Engineer: How does a helical minibinder grip a site where exposed aromatic rings lie among charged side chains, mostly on loops? Our target is a DUF3828 domain-containing protein from Enterobacter.

Target sequence: MKNILLLLFLFSSSTMAGYSDPIERAVAFNSWYVNQINKDAFPITDSNEIDKYVTASTMKKLRHAQDPRYAEEEFYDADMFLKAQYVGDDWAQNITAVAGDTDPVCVNVYIAFGKKQDHVVIDCMVKENNLWKVQSVSNAEFTRNLAVAN

Starting binder: ETPEERYRKSFKKLLKKLKEAIDDPELKKHKGFIKLLIKRLEKLAEIIKKDGIKQDWVDEYIKNLEKLIEQYQ

Folding the sequences together gives this model.
Amino acid sequence: MKNILLLLFLFSSSTMAGYSDPIERAVAFNSWYVNQINKDAFPITDSNEIDKYVTASTMKKLRHAQDPRYAEEEFYDADMFLKAQYVGDDWAQNITAVAGDTDPVCVNVYIAFGKKQDHVVIDCMVKENNLWKVQSVSNAEFTRNLAVAN
Amino acid sequence: ETPEERYRKSFKKLLKKLKEAIDDPELKKHKGFIKLLIKRLEKLAEIIKKDGIKQDWVDEYIKNLEKLIEQYQ
């Protein structure tokens, strides 16, 4: 009879897993990032808090690219994580993982913004020091159509 | 016109457009990106003040910024 109490104690201690899955991490990053932009912050340059969410190699590249002397490497015509020149009014409250796939490099998480889910990015998630982080972001197209004129 | 004169003219024009755009209620959703473009111009000015205008990339960078900023009225 007393041995049952010991089993319950062991179960409670064994459930403290230290890692979130890549989907939760991608949603958490995009939620944090949109809220930073809405507060008029510049997360790439203003602090190291973004390093919790984005890989070190990517942050080094992005911080380096803020210097116009390296414009030949990449010129940003949109926000690098949102892939837009704007933030929708309802985006902060409506960030959803809507799909996912894997390749040899990434767990790809498809993040939709807004209630209409009409703006979607793909977060390439990789593991860095046992923590899922964003390696890169690309635009998503939900259709297989490769039409040039659409 | 000298490279310095061309730079100063373009910089003043772009900065004026961006400052007008940041307070435009029709561009409320773009405020964060417009502020980023202002930071890019300020960084460019900082580098040119330190290193001079004899940088081959400056004209191309300004041209790329002009293309982006033309979409803001």

Analyst: It has to cover nonpolar surface while leaving polar groups with water or a partner. All structures and binding effects here come from computation rather than measurement.

Engineer: The first variant makes the binder edits His30→Phe, Phe33→Ala and Asp51→Val. His30 touches target Gln85 and Tyr86, Phe33 meets target Asp77, Ala78 and Gln85, and Asp51 pairs with target Arg69. What happens?

Analyst: The predicted loss is large, with no reliable placement of the binder. Removing ring packing and a salt bridge could both contribute.

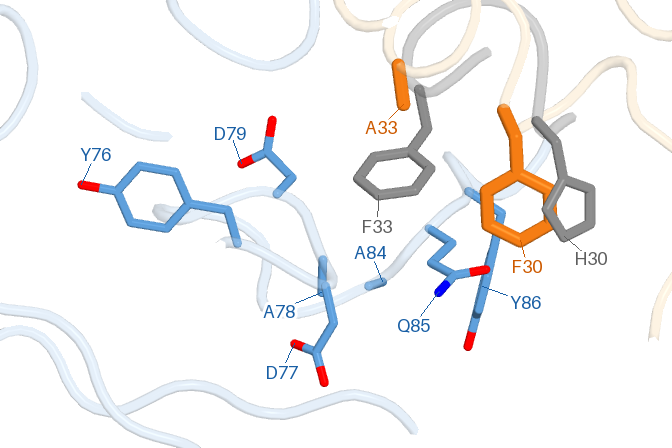
Phe33→Ala and His30→Phe are overlaid on the earlier pose near target Asp77, Gln85 and Tyr86, with old side chains gray, new ones orange and target residues blue. Dashes in these pictures mark polar contacts in a single prediction; the discussion ignores those that don't recur across predictions.

Engineer: What about Asn64→Lys, against target Phe75?

Analyst: Predicted affinity is essentially unchanged, so the starting design stays. Lysine also touches Phe75, probably offering comparable packing.

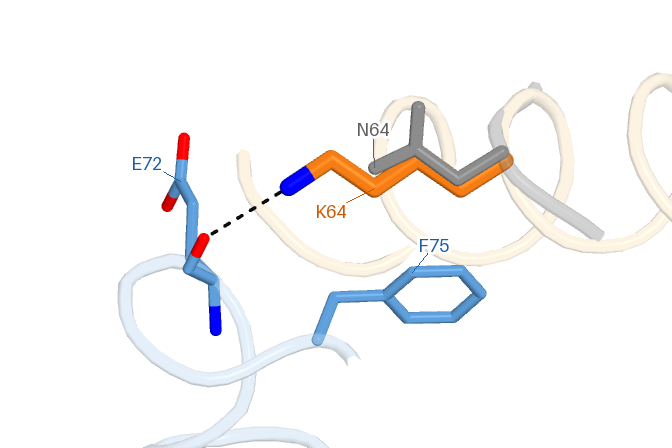
Asn64→Lys is shown beside target Glu72 and Phe75.

Engineer: Binder Trp57 rests on target Pro68 and Arg69. What does Trp57→Val do?

Analyst: It is expected to reduce affinity. Valine only grazes target Pro68 and Glu72, apparently too small to replace the broad indole ring.

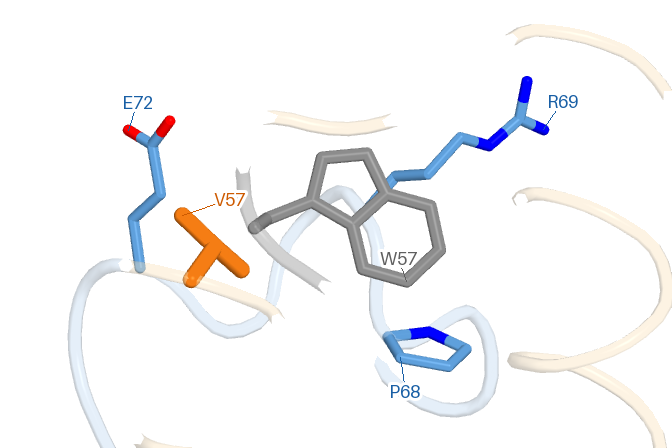
Trp57→Val appears with target Pro68, Arg69 and Glu72.

Engineer: Take Ile47→Val, Leu68→Tyr and Tyr72→His. Ile47 touches target Pro68 and Arg69, Leu68 meets target Phe75 and Asp77, and Tyr72 hydrogen-bonds to target Gln85.

Analyst: Together they give a predicted loss. The bound arrangement is uncertain, so contacts cannot identify the cause.

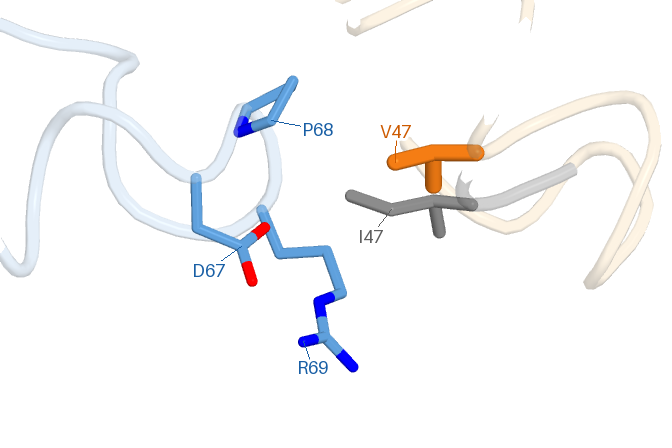
Ile47→Val is drawn near target Pro68 and Arg69.

Engineer: And Leu68→Asn alone, at that contact with target Phe75 and Asp77?

Analyst: Expected affinity falls sharply, and no dependable pose emerges. A polar amide probably substitutes poorly for leucine against the aromatic ring.

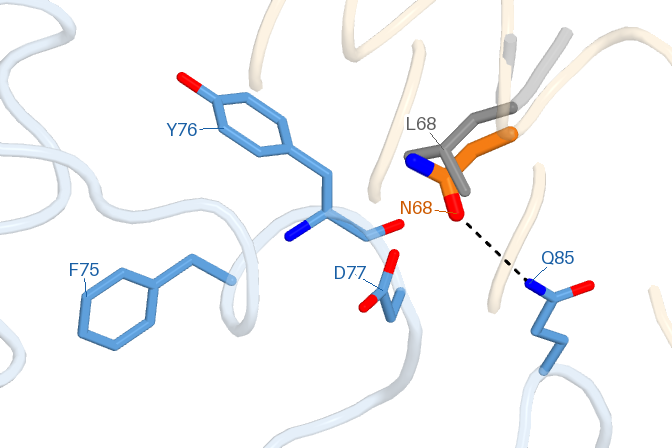
Leu68→Asn is shown with target Phe75 and Asp77.

Engineer: Next come Lys39→Arg, Glu60→Ile and Asn64→Lys. Lys39 lies on target Phe42, Glu60 has no steady partner, and Asn64 touches target Phe75.

Analyst: This is a predicted gain and becomes the best design so far. Arg39 keeps Phe42 and adds a salt bridge to target Asp46, Ile60 meets target Glu72, and Lys64 covers target Ala71 and Phe75. Arginine's reach and the added packing may both help, though neither is isolated.

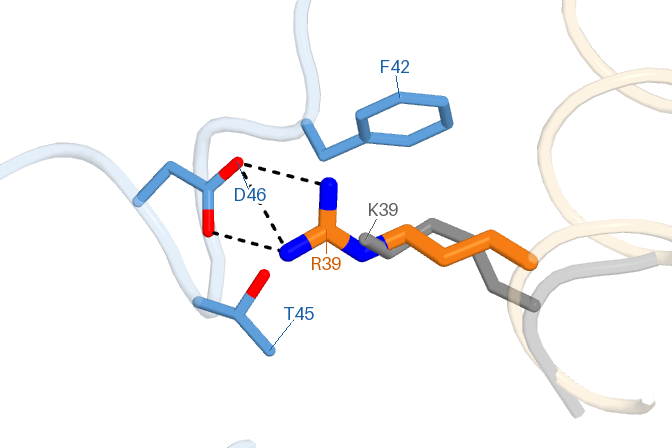
Lys39→Arg appears beside target Phe42, Thr45 and Asp46.

Engineer: From there, consider Phe33→Trp, Lys35→His and Leu68→Lys. Phe33 and Leu68 both touch target Asp77, while Lys35 contacts target Phe42 and pairs with target Asp40.

Analyst: A large loss is predicted, without a trustworthy pose. Crowding, a lost salt bridge or charge on a nonpolar contact could each be responsible.

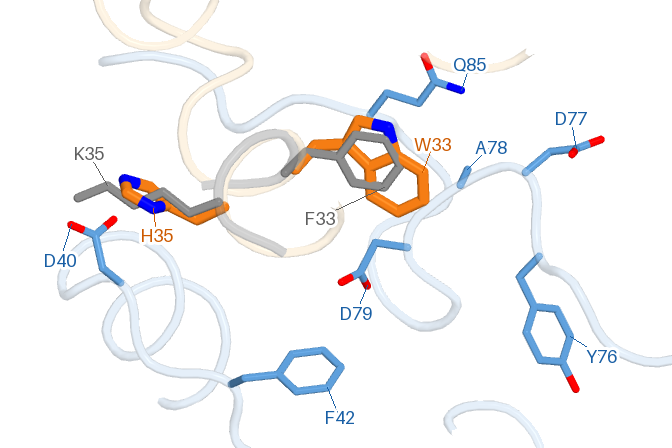
Phe33→Trp and Lys35→His are drawn with target Asp40, Phe42, Asp77 and Gln85.

Engineer: What about Phe33→Ala with Lys64→Arg? The ring meets target Asp77, Ala78 and Gln85, and the lysine meets target Ala71 and Phe75.

Analyst: The pair is expected to reduce affinity greatly. Its binding geometry is unresolved, but alanine plausibly leaves a gap where the ring sat.

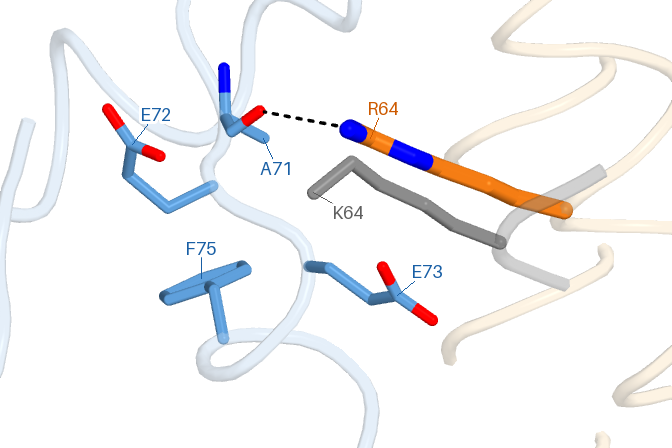
Lys64→Arg is shown near target Ala71, Glu73 and Phe75.

Engineer: Suppose that same Lys64→Arg accompanies Arg39→Asn and Arg40→Met. Arg39 engages target Phe42 and Asp46, while Arg40 brushes target Gln66 and Tyr76.

Analyst: The predicted loss is again large, with no clear placement. Asparagine probably cannot reach Asp46, although the other edits may matter too.

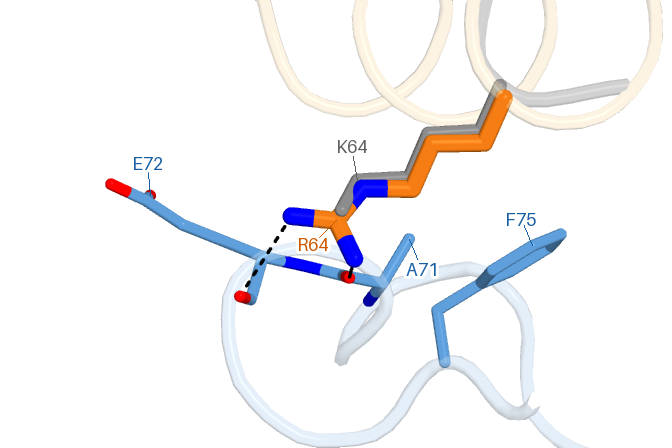
Lys64→Arg appears with target Ala71, Glu72 and Phe75.

Engineer: Now Arg39→Asn joins Lys43→Arg and Leu68→Val. Arg39 has those same partners, Lys43 has no steady one, and Leu68 touches target Phe75 and Asp77.

Analyst: Affinity is expected to drop steeply. Asn39 keeps target Phe42 but loses the salt bridge, Arg43 reaches target Gln66, and Val68 retains both partners. The missing charge pair and valine's shorter reach are possible causes.

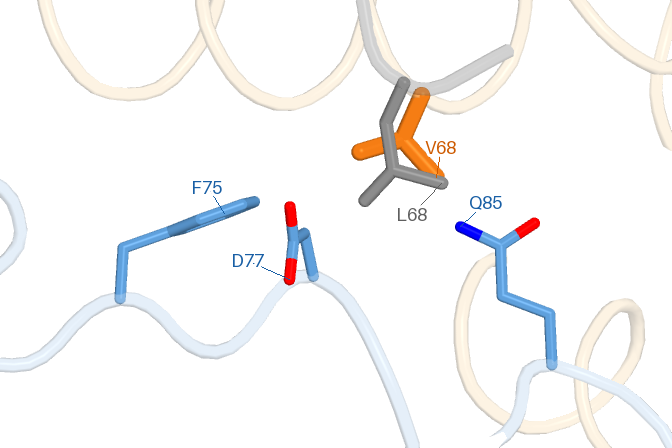
Leu68→Val is drawn beside target Phe75 and Asp77.

Engineer: How about Arg39→Lys, at the bridge to target Asp46, plus Tyr61→Trp? Tyr61 sits against target Pro68, Ala71 and Phe75.

Analyst: That brings a large predicted loss. Lys39 lacks the bridge, and Trp61 trades Pro68 and Phe75 for target Glu73 and Tyr76. Binder Ile60 and Lys64 also lose contacts, suggesting that the larger ring displaces their helix.

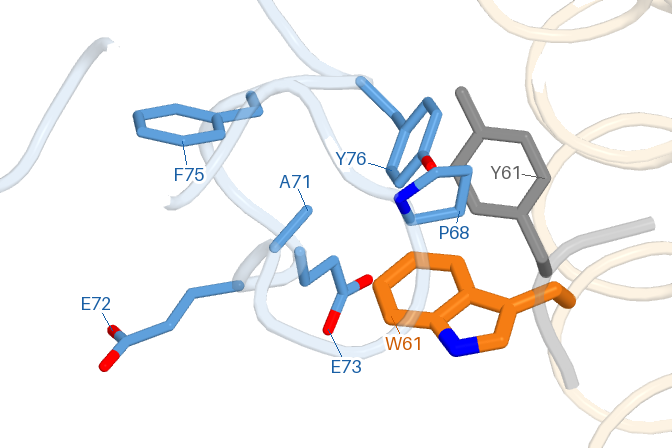
Tyr61→Trp is shown among target Pro68, Ala71, Glu73, Phe75 and Tyr76.

Engineer: And Tyr61→Asp alone, facing the same target Pro68, Ala71 and Phe75?

Analyst: It is expected to reduce affinity severely. Aspartate scarcely reaches Pro68, and binder Ile47 and Trp57 lose that proline too. Despite new hydrogen bonds elsewhere, a short, charged side chain seems ill suited to this nonpolar patch.

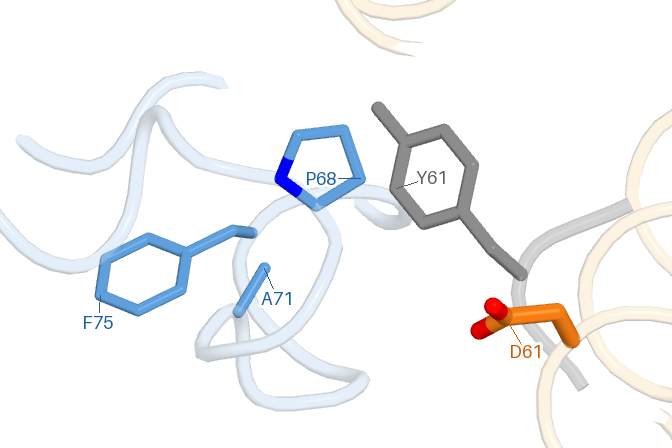
Tyr61→Asp appears with target Pro68, Ala71 and Phe75.

Engineer: Binder Tyr72 hydrogen-bonds to target Gln85. What follows from Tyr72→Phe?

Analyst: The edit is expected to enhance affinity and is carried forward. Phe72 only skims Gln85, while binder Arg39 gains a hydrogen bond to target Thr45. The hydroxyl appears dispensable, but the local contacts do not explain the gain.

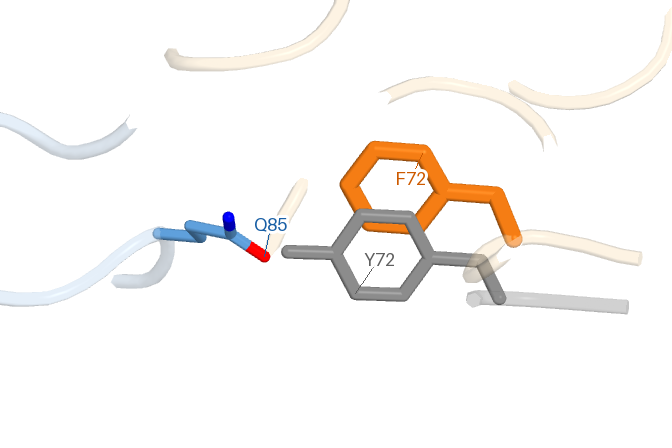
Tyr72→Phe is drawn beside target Gln85.

Engineer: Consider Phe33→Val, Lys64→Arg and Leu68→Pro. Phe33 meets target Asp77, Ala78 and Gln85, and the other two share target Phe75.

Analyst: A heavy loss is predicted, and the complex has no reliable geometry. Proline may disrupt the third helix, and valine may cover less surface than the ring.

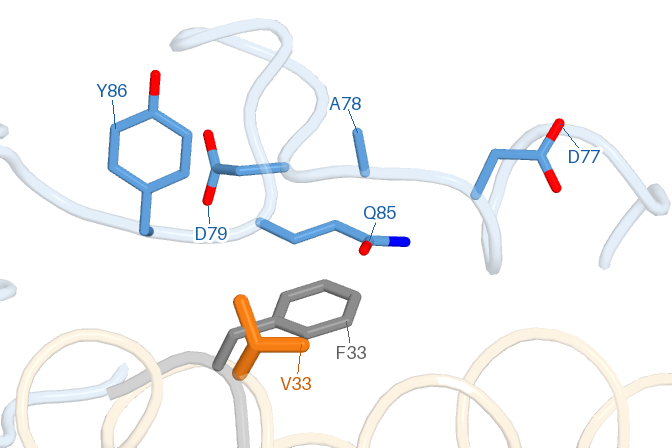
Phe33→Val is shown near target Asp77, Ala78 and Gln85.

Engineer: What of Leu37→Gln in the second helix and Ile53→Val in a loop? Neither old residue steadily touches the target.

Analyst: They yield a predicted gain, making this the best design so far. Neither new residue has a steady target contact, but binder Arg40 gains target Phe75 and binder Leu44 leaves target Pro68. An indirect shift in helix packing is possible, though the cause is unclear.

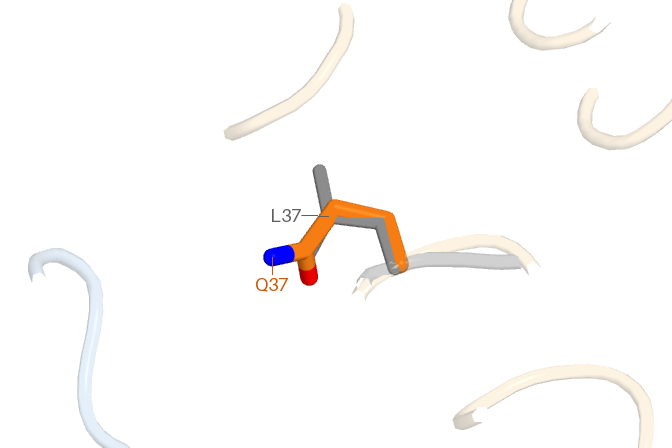
Leu37→Gln is shown with no target residue close enough to draw.

Engineer: Binder Arg40 now lies on target Phe75 and hydrogen-bonds to the backbone of target Tyr76. What about Arg40→Met with Leu41→Thr, whose leucine has no steady target contact?

Analyst: Expect a large loss of affinity. Met40 moves to target Gln66 and Pro68, Thr41 gains no partner, and binder Leu65 loses Phe75. Methionine cannot donate arginine's hydrogen bond, which may contribute.

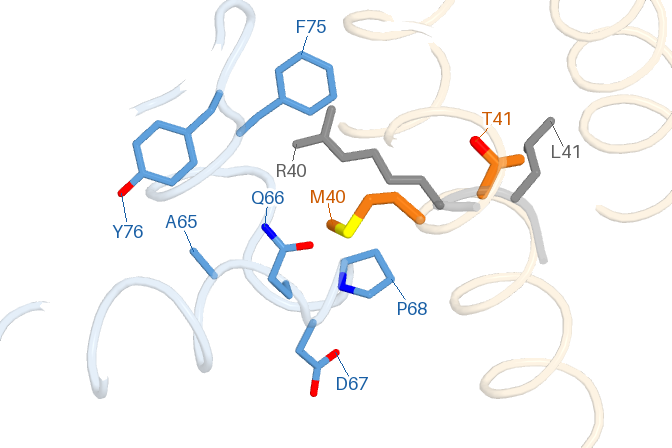
Arg40→Met and Leu41→Thr appear with target Gln66, Pro68, Phe75 and Tyr76.

Engineer: And Arg40→Met, from those same contacts, with Leu44→Ala and Ile69→Ala, where neither old residue has a steady target partner?

Analyst: These are expected to reduce affinity sharply. Met40 touches target Gln66, Pro68, Phe75 and Tyr76 without the hydrogen bond, Ala44 meets Pro68, and binder Phe33 and Ile60 lose contacts. Packing may not replace that bond, but the alanines could also loosen the binder's core.

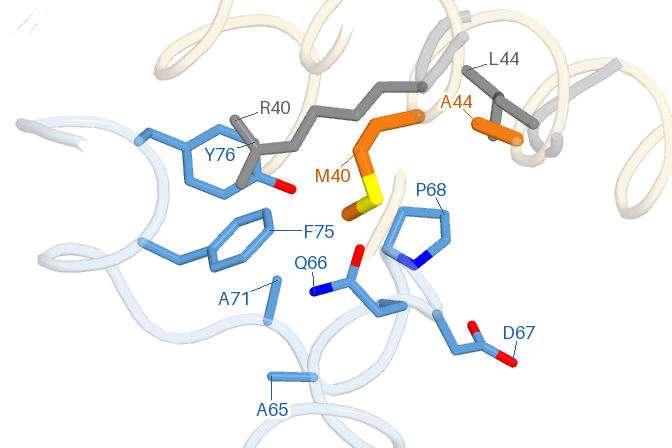
Arg40→Met and Leu44→Ala are drawn near target Gln66, Pro68, Phe75 and Tyr76.

Engineer: Which design is best overall?

Analyst: The one carrying Leu37→Gln, Lys39→Arg, Ile53→Val, Glu60→Ile, Asn64→Lys and Tyr72→Phe. It has a large predicted gain over the start and a confidently modelled interface.

Final binder: ETPEERYRKSFKKLLKKLKEAIDDPELKKHKGFIKLQIRRLEKLAEIIKKDGVKQDWVDIYIKKLEKLIEQFQ

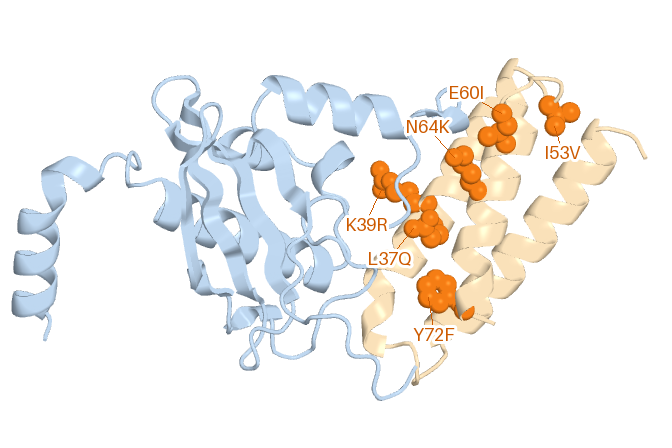
The final complex shows the target in pale blue and the binder in pale orange, with side chains that differ from the start as orange spheres.

Engineer: So what does this target want from a binder?

Analyst: The predictions favor nonpolar coverage of target Pro68 and Phe75. Single edits support aromatic Trp57 and Tyr61 and aliphatic Leu68 on the binder's third helix, with Ile60, Lys64 and Leu65 extending that face.

On the second helix, they favor long, positive side chains: Arg39 reaching target Phe42, Thr45 and Asp46, Arg40 bonding to the backbone of target Tyr76, and Lys35 pairing with target Asp40. Binder Phe33 supplies a ring against target Asp77, Ala78 and Gln85. These preferences are less certain because they come from combined edits.

They argue against shrinking the binder's main nonpolar contacts or making them small and polar. More tentatively, they discourage replacing either arginine or putting tryptophan at binder positions 33 and 61.